# Side-chain swaps in a minibinder against a Gossypium pectinesterase inhibitor domain-containing protein

The target is a pectinesterase inhibitor domain-containing protein from Gossypium.

Target sequence: MKSAAKHVSFIISKMMKTKNVDIHTRAGLEVCVQLYSLADSDVQRINGYLKAKDYFSAKTGASGLVTSSVTCEDVFNEGKKTVSPIAKENNDFCRLAIMLLTFIPDAKSEK

Starting binder sequence: SRRVRDLIDRMRSLADILELLLDHGYTRAARRIQRFLARLADQAVEIEDDDDDDDEEDRERLARLSEFVERLERAVERILRRQ

The two are predicted to dock like this:
Amino acid sequence: MKSAAKHVSFIISKMMKTKNVDIHTRAGLEVCVQLYSLADSDVQRINGYLKAKDYFSAKTGASGLVTSSVTCEDVFNEGKKTVSPIAKENNDFCRLAIMLLTFIPDAKSEK
Amino acid sequence: SRRVRDLIDRMRSLADILELLLDHGYTRAARRIQRFLARLADQAVEIEDDDDDDDEEDRERLARLSEFVERLERAVERILRRQ
């Protein structure tokens, strides 16, 4: 997870420097820049929470990672069907975030 | 309960900002974030609800929830500023 948000942010930055990005795609990519910047910050906090065995906060953060990637993809589906230029990257990040959620122990173990 | 009140106030502020996202046509994105906020509100109620444990741990959990909401609000504000 550590480098995954930075990877997506890097890809988005490259796409926005490439000419011929239409105005609607650029607007969506700018939204995604903010969401993945938030995700990058949250990944680092999640690592700290896991080291401290604060699984409540780690799960909350991991849920936020899922929200970031799905919200980014939602922006390209608003009203008009715009082809998402980073659908694969969003899906890959979302799957990693869900995997992280699955591996974080419950805050209150029944056992 | 002052920490829960502070968290609720933060969530209300973000909810007001999310209405601006709806006005800009980001309906699906705003509803996604609203659902996330609803889950955080449920978590806050569970923390306060009849906790047998330490007030210190509850305070830390609420503070971390508030920090998540604050960071999310800042991200949404940046999105709106770029419109």

Every structure and every effect on binding described here comes from computation, not from experiment.

## Helix 2 and the preceding loop

Per the model, A29R probably impairs recognition of the target severely. In the starting design, which is the first incumbent, binder A29 in helix 2 hydrogen-bonds through its backbone to target E78. The mutant cannot be placed reliably on the target. Arginine has the same backbone, so its bulk or charge is the likely problem.

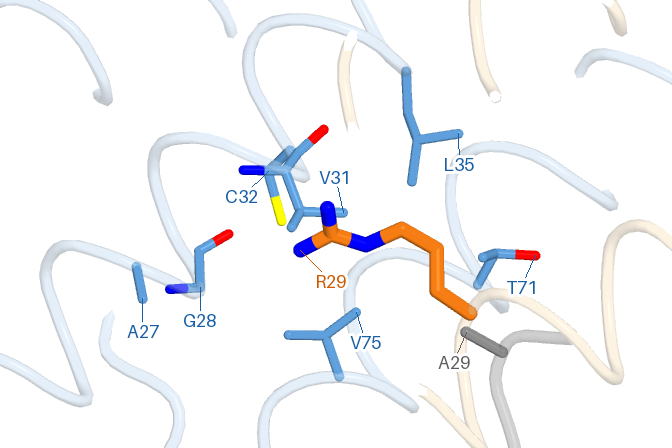
A29R overlaid on the earlier pose near target V31, L35, T71 and V75, with the old side chain gray, the new one orange and target residues blue. These views use one predicted model apiece and draw its polar contacts as dashes; the discussion ignores those that don't recur across predictions.

Predicted binding after A29Q/R39K is much weaker. Besides the alanine, this mutant replaces binder R39, which only grazes target S63 and T67, and again no dependable complex emerges. The swaps are not separated, but glutamine is uncharged, so a shortage of room at position 29 would explain both mutants.

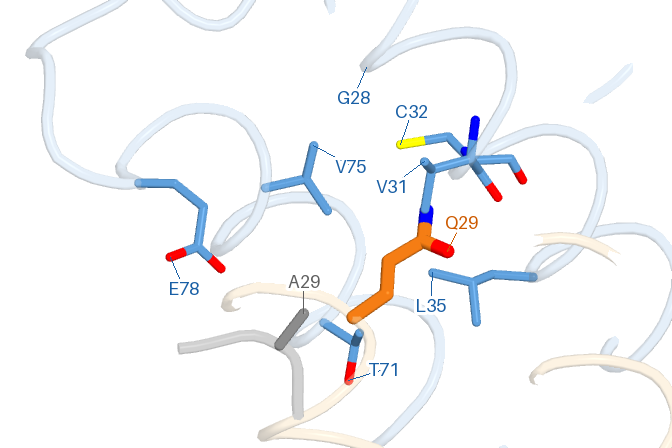
A29Q overlaid on the earlier pose near target V31, L35, T71, V75 and E78.

In the R32N/A75F variant, the binder's modelled hold on the target is far weaker. Binder R32 in helix 2 lies against target V70 and forms a salt bridge with target D74, while binder A75 in helix 3 touches target L38. The mutant's placement is uncertain. Asparagine lacks arginine's reach and charge, and phenylalanine needs much more space than alanine, so either could be responsible.

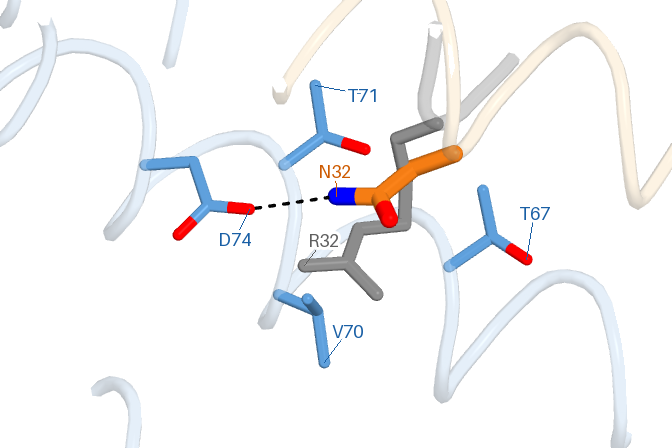
R32N with target T67, V70, T71 and D74.

Per the model, Y26R probably leaves recognition of the target intact, and the incumbent stays. Binder loop residue Y26 rests against target V31, V75 and E78. Arginine gives up V31, keeps the other two and hydrogen-bonds to the V75 backbone. The pose shifts, with binder R61 leaving target F56 and binder R3 pairing with target D54. An aromatic ring appears unnecessary at position 26.

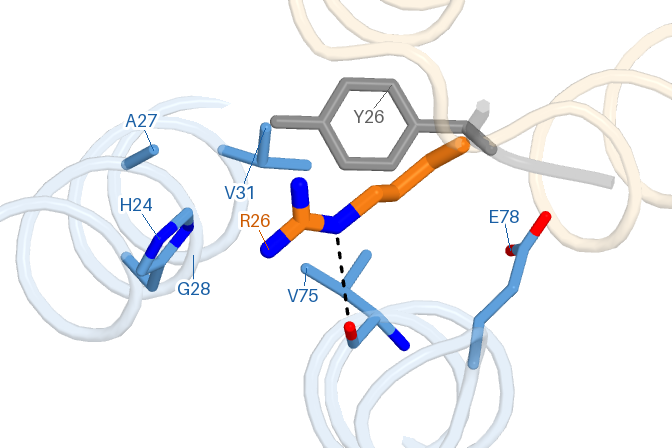
Y26R with target V31, V75 and E78.

## Helix 3 and its neighbours

Computed binding after L65E is about the same, so the swap is not kept. Binder L65 in helix 3 touches target F56 and T60, whereas glutamate finds no lasting partner. As the binder shifts, its R3 and D6 form salt bridges with target D54 and R45, respectively, which may offset the lost nonpolar contact.

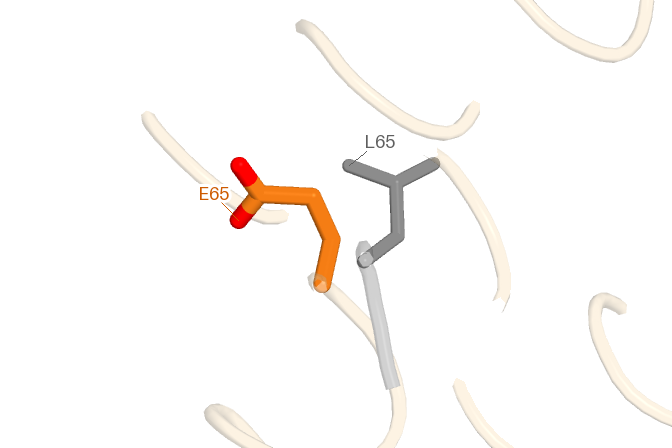
L65E with the old binder overlaid on the new pose and no target residue near enough to be drawn.

In the R28N/F68S variant, the binder's predicted hold on the target is essentially unchanged, and neither swap is retained. At binder position 28, asparagine loses arginine's contacts with target D74 and N77 but still touches target E78 and keeps the backbone hydrogen bond to it. Binder F68 lies against target D42, Y49, T60 and G61, while serine has no stable contact. Despite its broad footprint, the ring seems dispensable, although the pose shifts and new contacts from binder D6 may compensate.

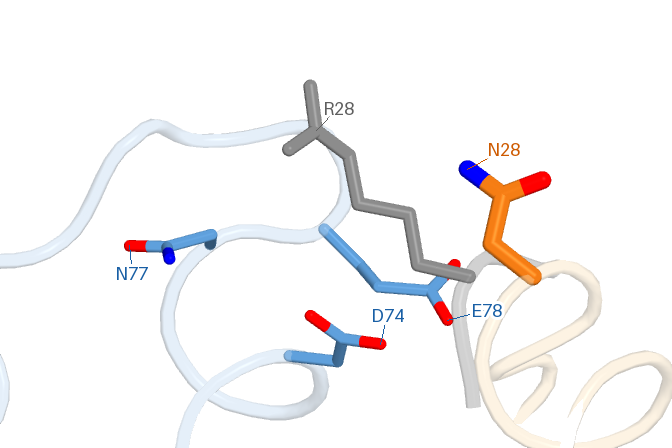
R28N with target D74, N77 and E78.

Per the model, Y26L probably has little effect on recognition of the target, leaving the incumbent in place. Like arginine, leucine at this binder position keeps target V75 and E78 and loses V31, and the pose shifts in a similar way. The site apparently accepts charged, aliphatic and aromatic side chains.

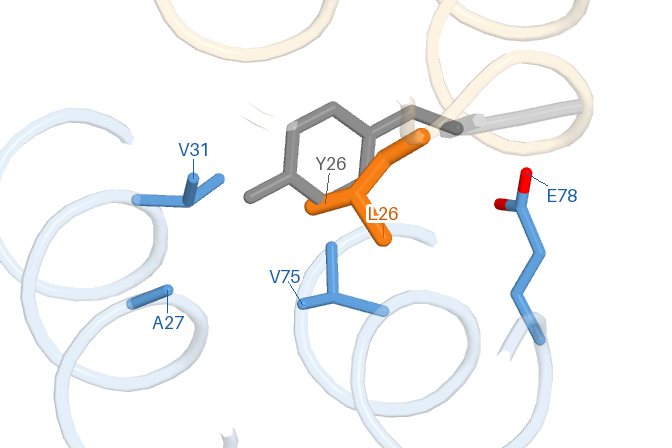
Y26L with target A27, V31, V75 and E78.

Predicted binding after R39L/R71I is stronger, and this mutant becomes the incumbent. Binder position 39 trades its glancing contacts for leucine against target T60. In helix 3, binder R71 pairs with target D42 but also sits near the like-charged target R45, whereas isoleucine instead meets target L38. Relief of repulsion and added nonpolar contact plausibly help, though neither swap is tested alone. The pose also shifts: binder Q43 gains a hydrogen bond to target T60, and binder R32 gains target T67 while losing its salt bridge to target D74.

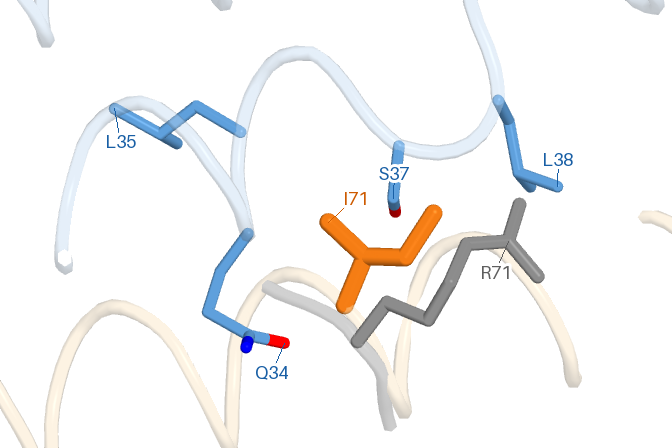
R71I with the old binder overlaid on the new pose, near target Q34, L35, S37 and L38.

## The middle of helix 2

In the R32W/F36N variant, the binder's computed hold on the target is much weaker. In the incumbent, binder R32 runs along target T67 and V70, and binder F36 covers target S63, G64 and T67. The mutant has no trustworthy bound arrangement. Tryptophan may be too rigid to replace arginine, and asparagine may cover too little surface, but their effects cannot be told apart.

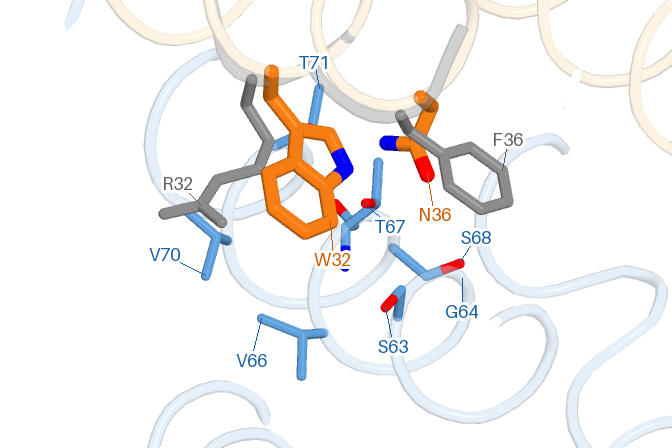
R32W/F36N overlaid on the earlier pose near target S63, G64, T67, V70 and T71.

Per the model, R32V probably impairs recognition of the target severely. Arginine's contacts with target T67 and V70 give way to an uncertain placement, showing that a swap at binder position 32 is enough on its own. Valine is short, uncharged and less favorable in a helix, and any of these could matter.

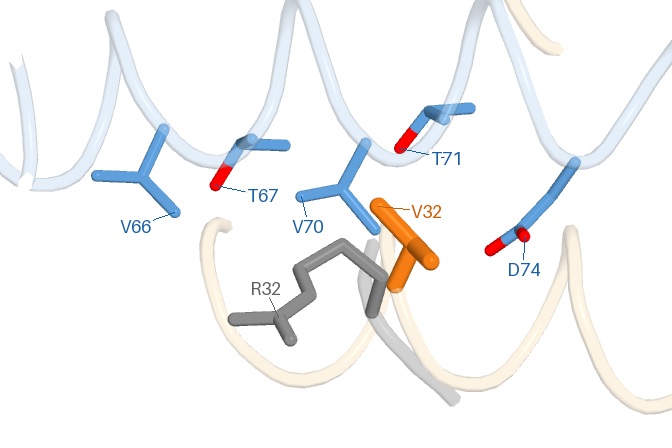
R32V overlaid on the earlier pose near target T67, V70, T71 and D74.

Modelled binding after F36T/I79W is weaker. Threonine at binder position 36 only brushes target T67, where phenylalanine also covers S63 and G64. Binder I79 in helix 3 sits against target V31 and V75, but tryptophan makes no persistent contact. The binder adopts a different pose, and poorer fit at either position could account for the loss.

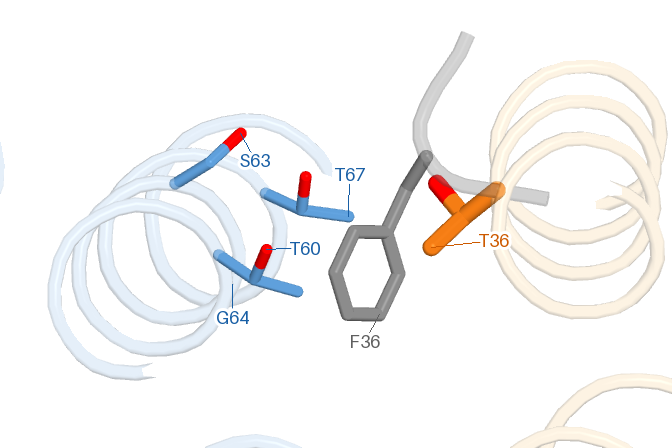
F36T with target T60, S63, G64 and T67.

In the R32L variant, the binder's predicted hold on the target is far weaker, with no reliable pose. Leucine suits a helix and might be expected to replace arginine against target T67 and V70, so neither helix preference nor nonpolar contact seems sufficient. Every replacement tried at binder position 32 lacks arginine's length and positive charge. Charge near target D74 may matter, but the incumbent has no salt bridge from R32, so its contacts do not fully explain this sensitivity.

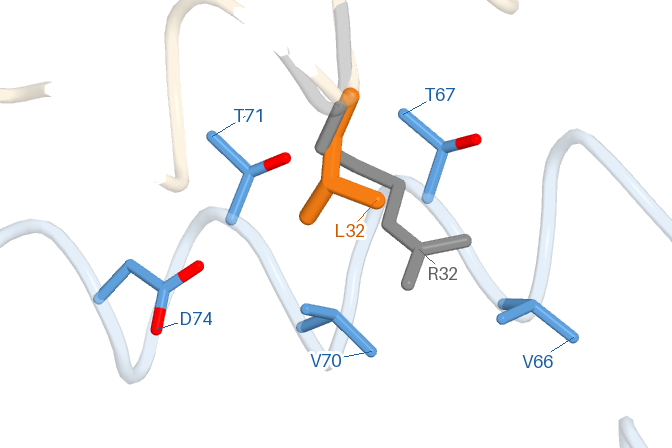
R32L overlaid on the earlier pose near target T67, V70, T71 and D74.

Per the model, F36I/E67D probably impairs recognition of the target greatly. The mutant replaces the binder ring over target S63, G64 and T67 and shortens binder E67, which forms a salt bridge from helix 3 to target R45. No credible complex results. Isoleucine lacks a flat face and aspartate has less reach, so both swaps are plausible causes.

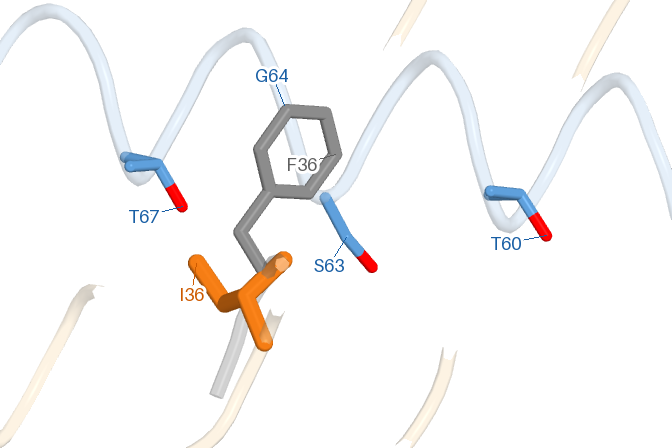
F36I overlaid on the earlier pose near target T60, S63, G64 and T67.

## Contacts around target E78 and R45

Computed binding after R28L/E67D is weaker. Leucine at binder position 28 still touches target D74 and E78 and keeps the backbone hydrogen bond to E78, but cannot form arginine's salt bridges to them. Aspartate at binder position 67 loses glutamate's link to target R45. The pose shifts, and binder R32 regains target D74, apparently without making up the deficit. Lost charge pairing at either site may be the cause.

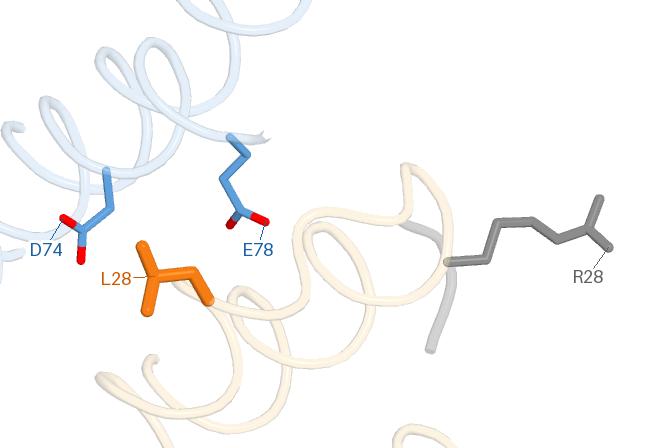
R28L with the old binder overlaid on the new pose, near target D74 and E78.

In the T27R/R82Y variant, the binder's modelled hold on the target is about unchanged, and the incumbent stands. Binder position 27 keeps its hydrogen bond to target E78, as suits a backbone interaction. Binder R82, in helix 3, hydrogen-bonds to target T82 and to the backbone of target V75, E78 and K80. Tyrosine loses these bonds, keeps contact with target A27 and bonds to target E30 instead. The arginine's network therefore appears replaceable, at least alongside T27R.

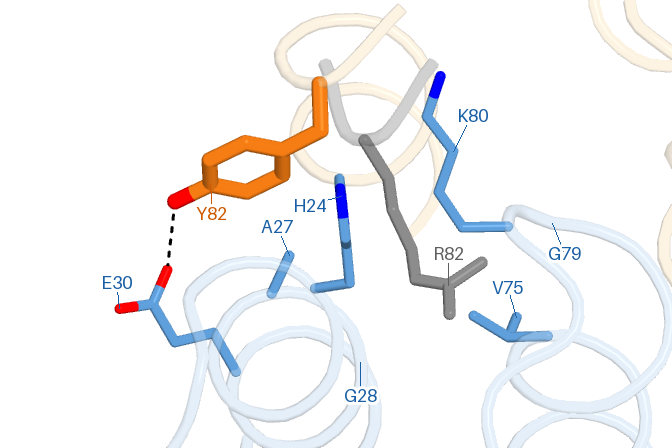
R82Y with target H24, A27, E30, V75 and K80.

Per the model, F68D probably enhances recognition of the target, and the mutant becomes the incumbent. In the preceding incumbent, binder F68 touches only target D42. Aspartate contacts target L38 and forms a salt bridge with target R45, which seems to outweigh its proximity to the like-charged D42. This fits the earlier tolerance of serine: the ring may contribute little, and an acid adds a pairing that serine cannot. Binder F36 also extends to target L38 and T60, and binder L72 reaches L38, while binder L39 loses T60.

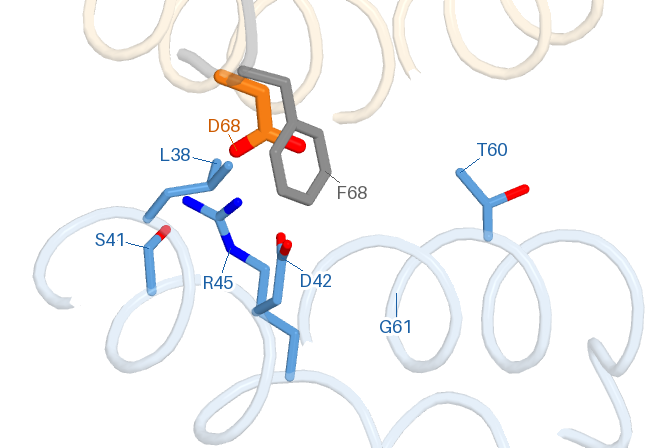
F68D with target L38, S41, D42 and R45.

## The interface as a whole

The best design overall carries R39L/F68D/R71I. It has a confidently modelled interface and is predicted to bind much more strongly than the starting design.

Final binder sequence: SRRVRDLIDRMRSLADILELLLDHGYTRAARRIQRFLALLADQAVEIEDDDDDDDEEDRERLARLSEDVEILERAVERILRRQ

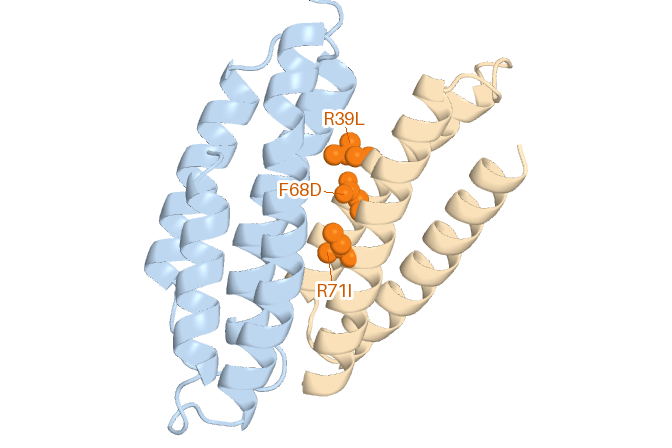
The final complex, with the target pale blue, the binder pale orange and side chains that differ from the start shown as orange spheres.

The predictions favor nonpolar binder side chains around target L38, supplied by F36, I71 and L72, and acidic ones facing target R45, supplied by E67 and D68. Leucine at binder position 39 accompanies the improvement, but has no steady target contact in the final model.

In the binder's helix 2, the backbone of residues 27 to 29 hydrogen-bonds to target E78, and Q43 bonds to target F56 and T60. The predictions favor a small alanine at 29 and arginine at 32, the positions with the clearest single-swap evidence. They also support keeping the binder's aromatic F36 over target S63 and G64, R28 beside target D74, and aliphatic I79 against target V31 and V75, though these are tested only in paired swaps. Binder position 26 is permissive, and 27, 65 and 82 appear to have some latitude.

The changes to avoid, on these predictions, are enlarging binder A29, replacing R32 with an uncharged residue and, less certainly, removing the ring at 36, shortening E67 or putting large aromatics at 75 or 79.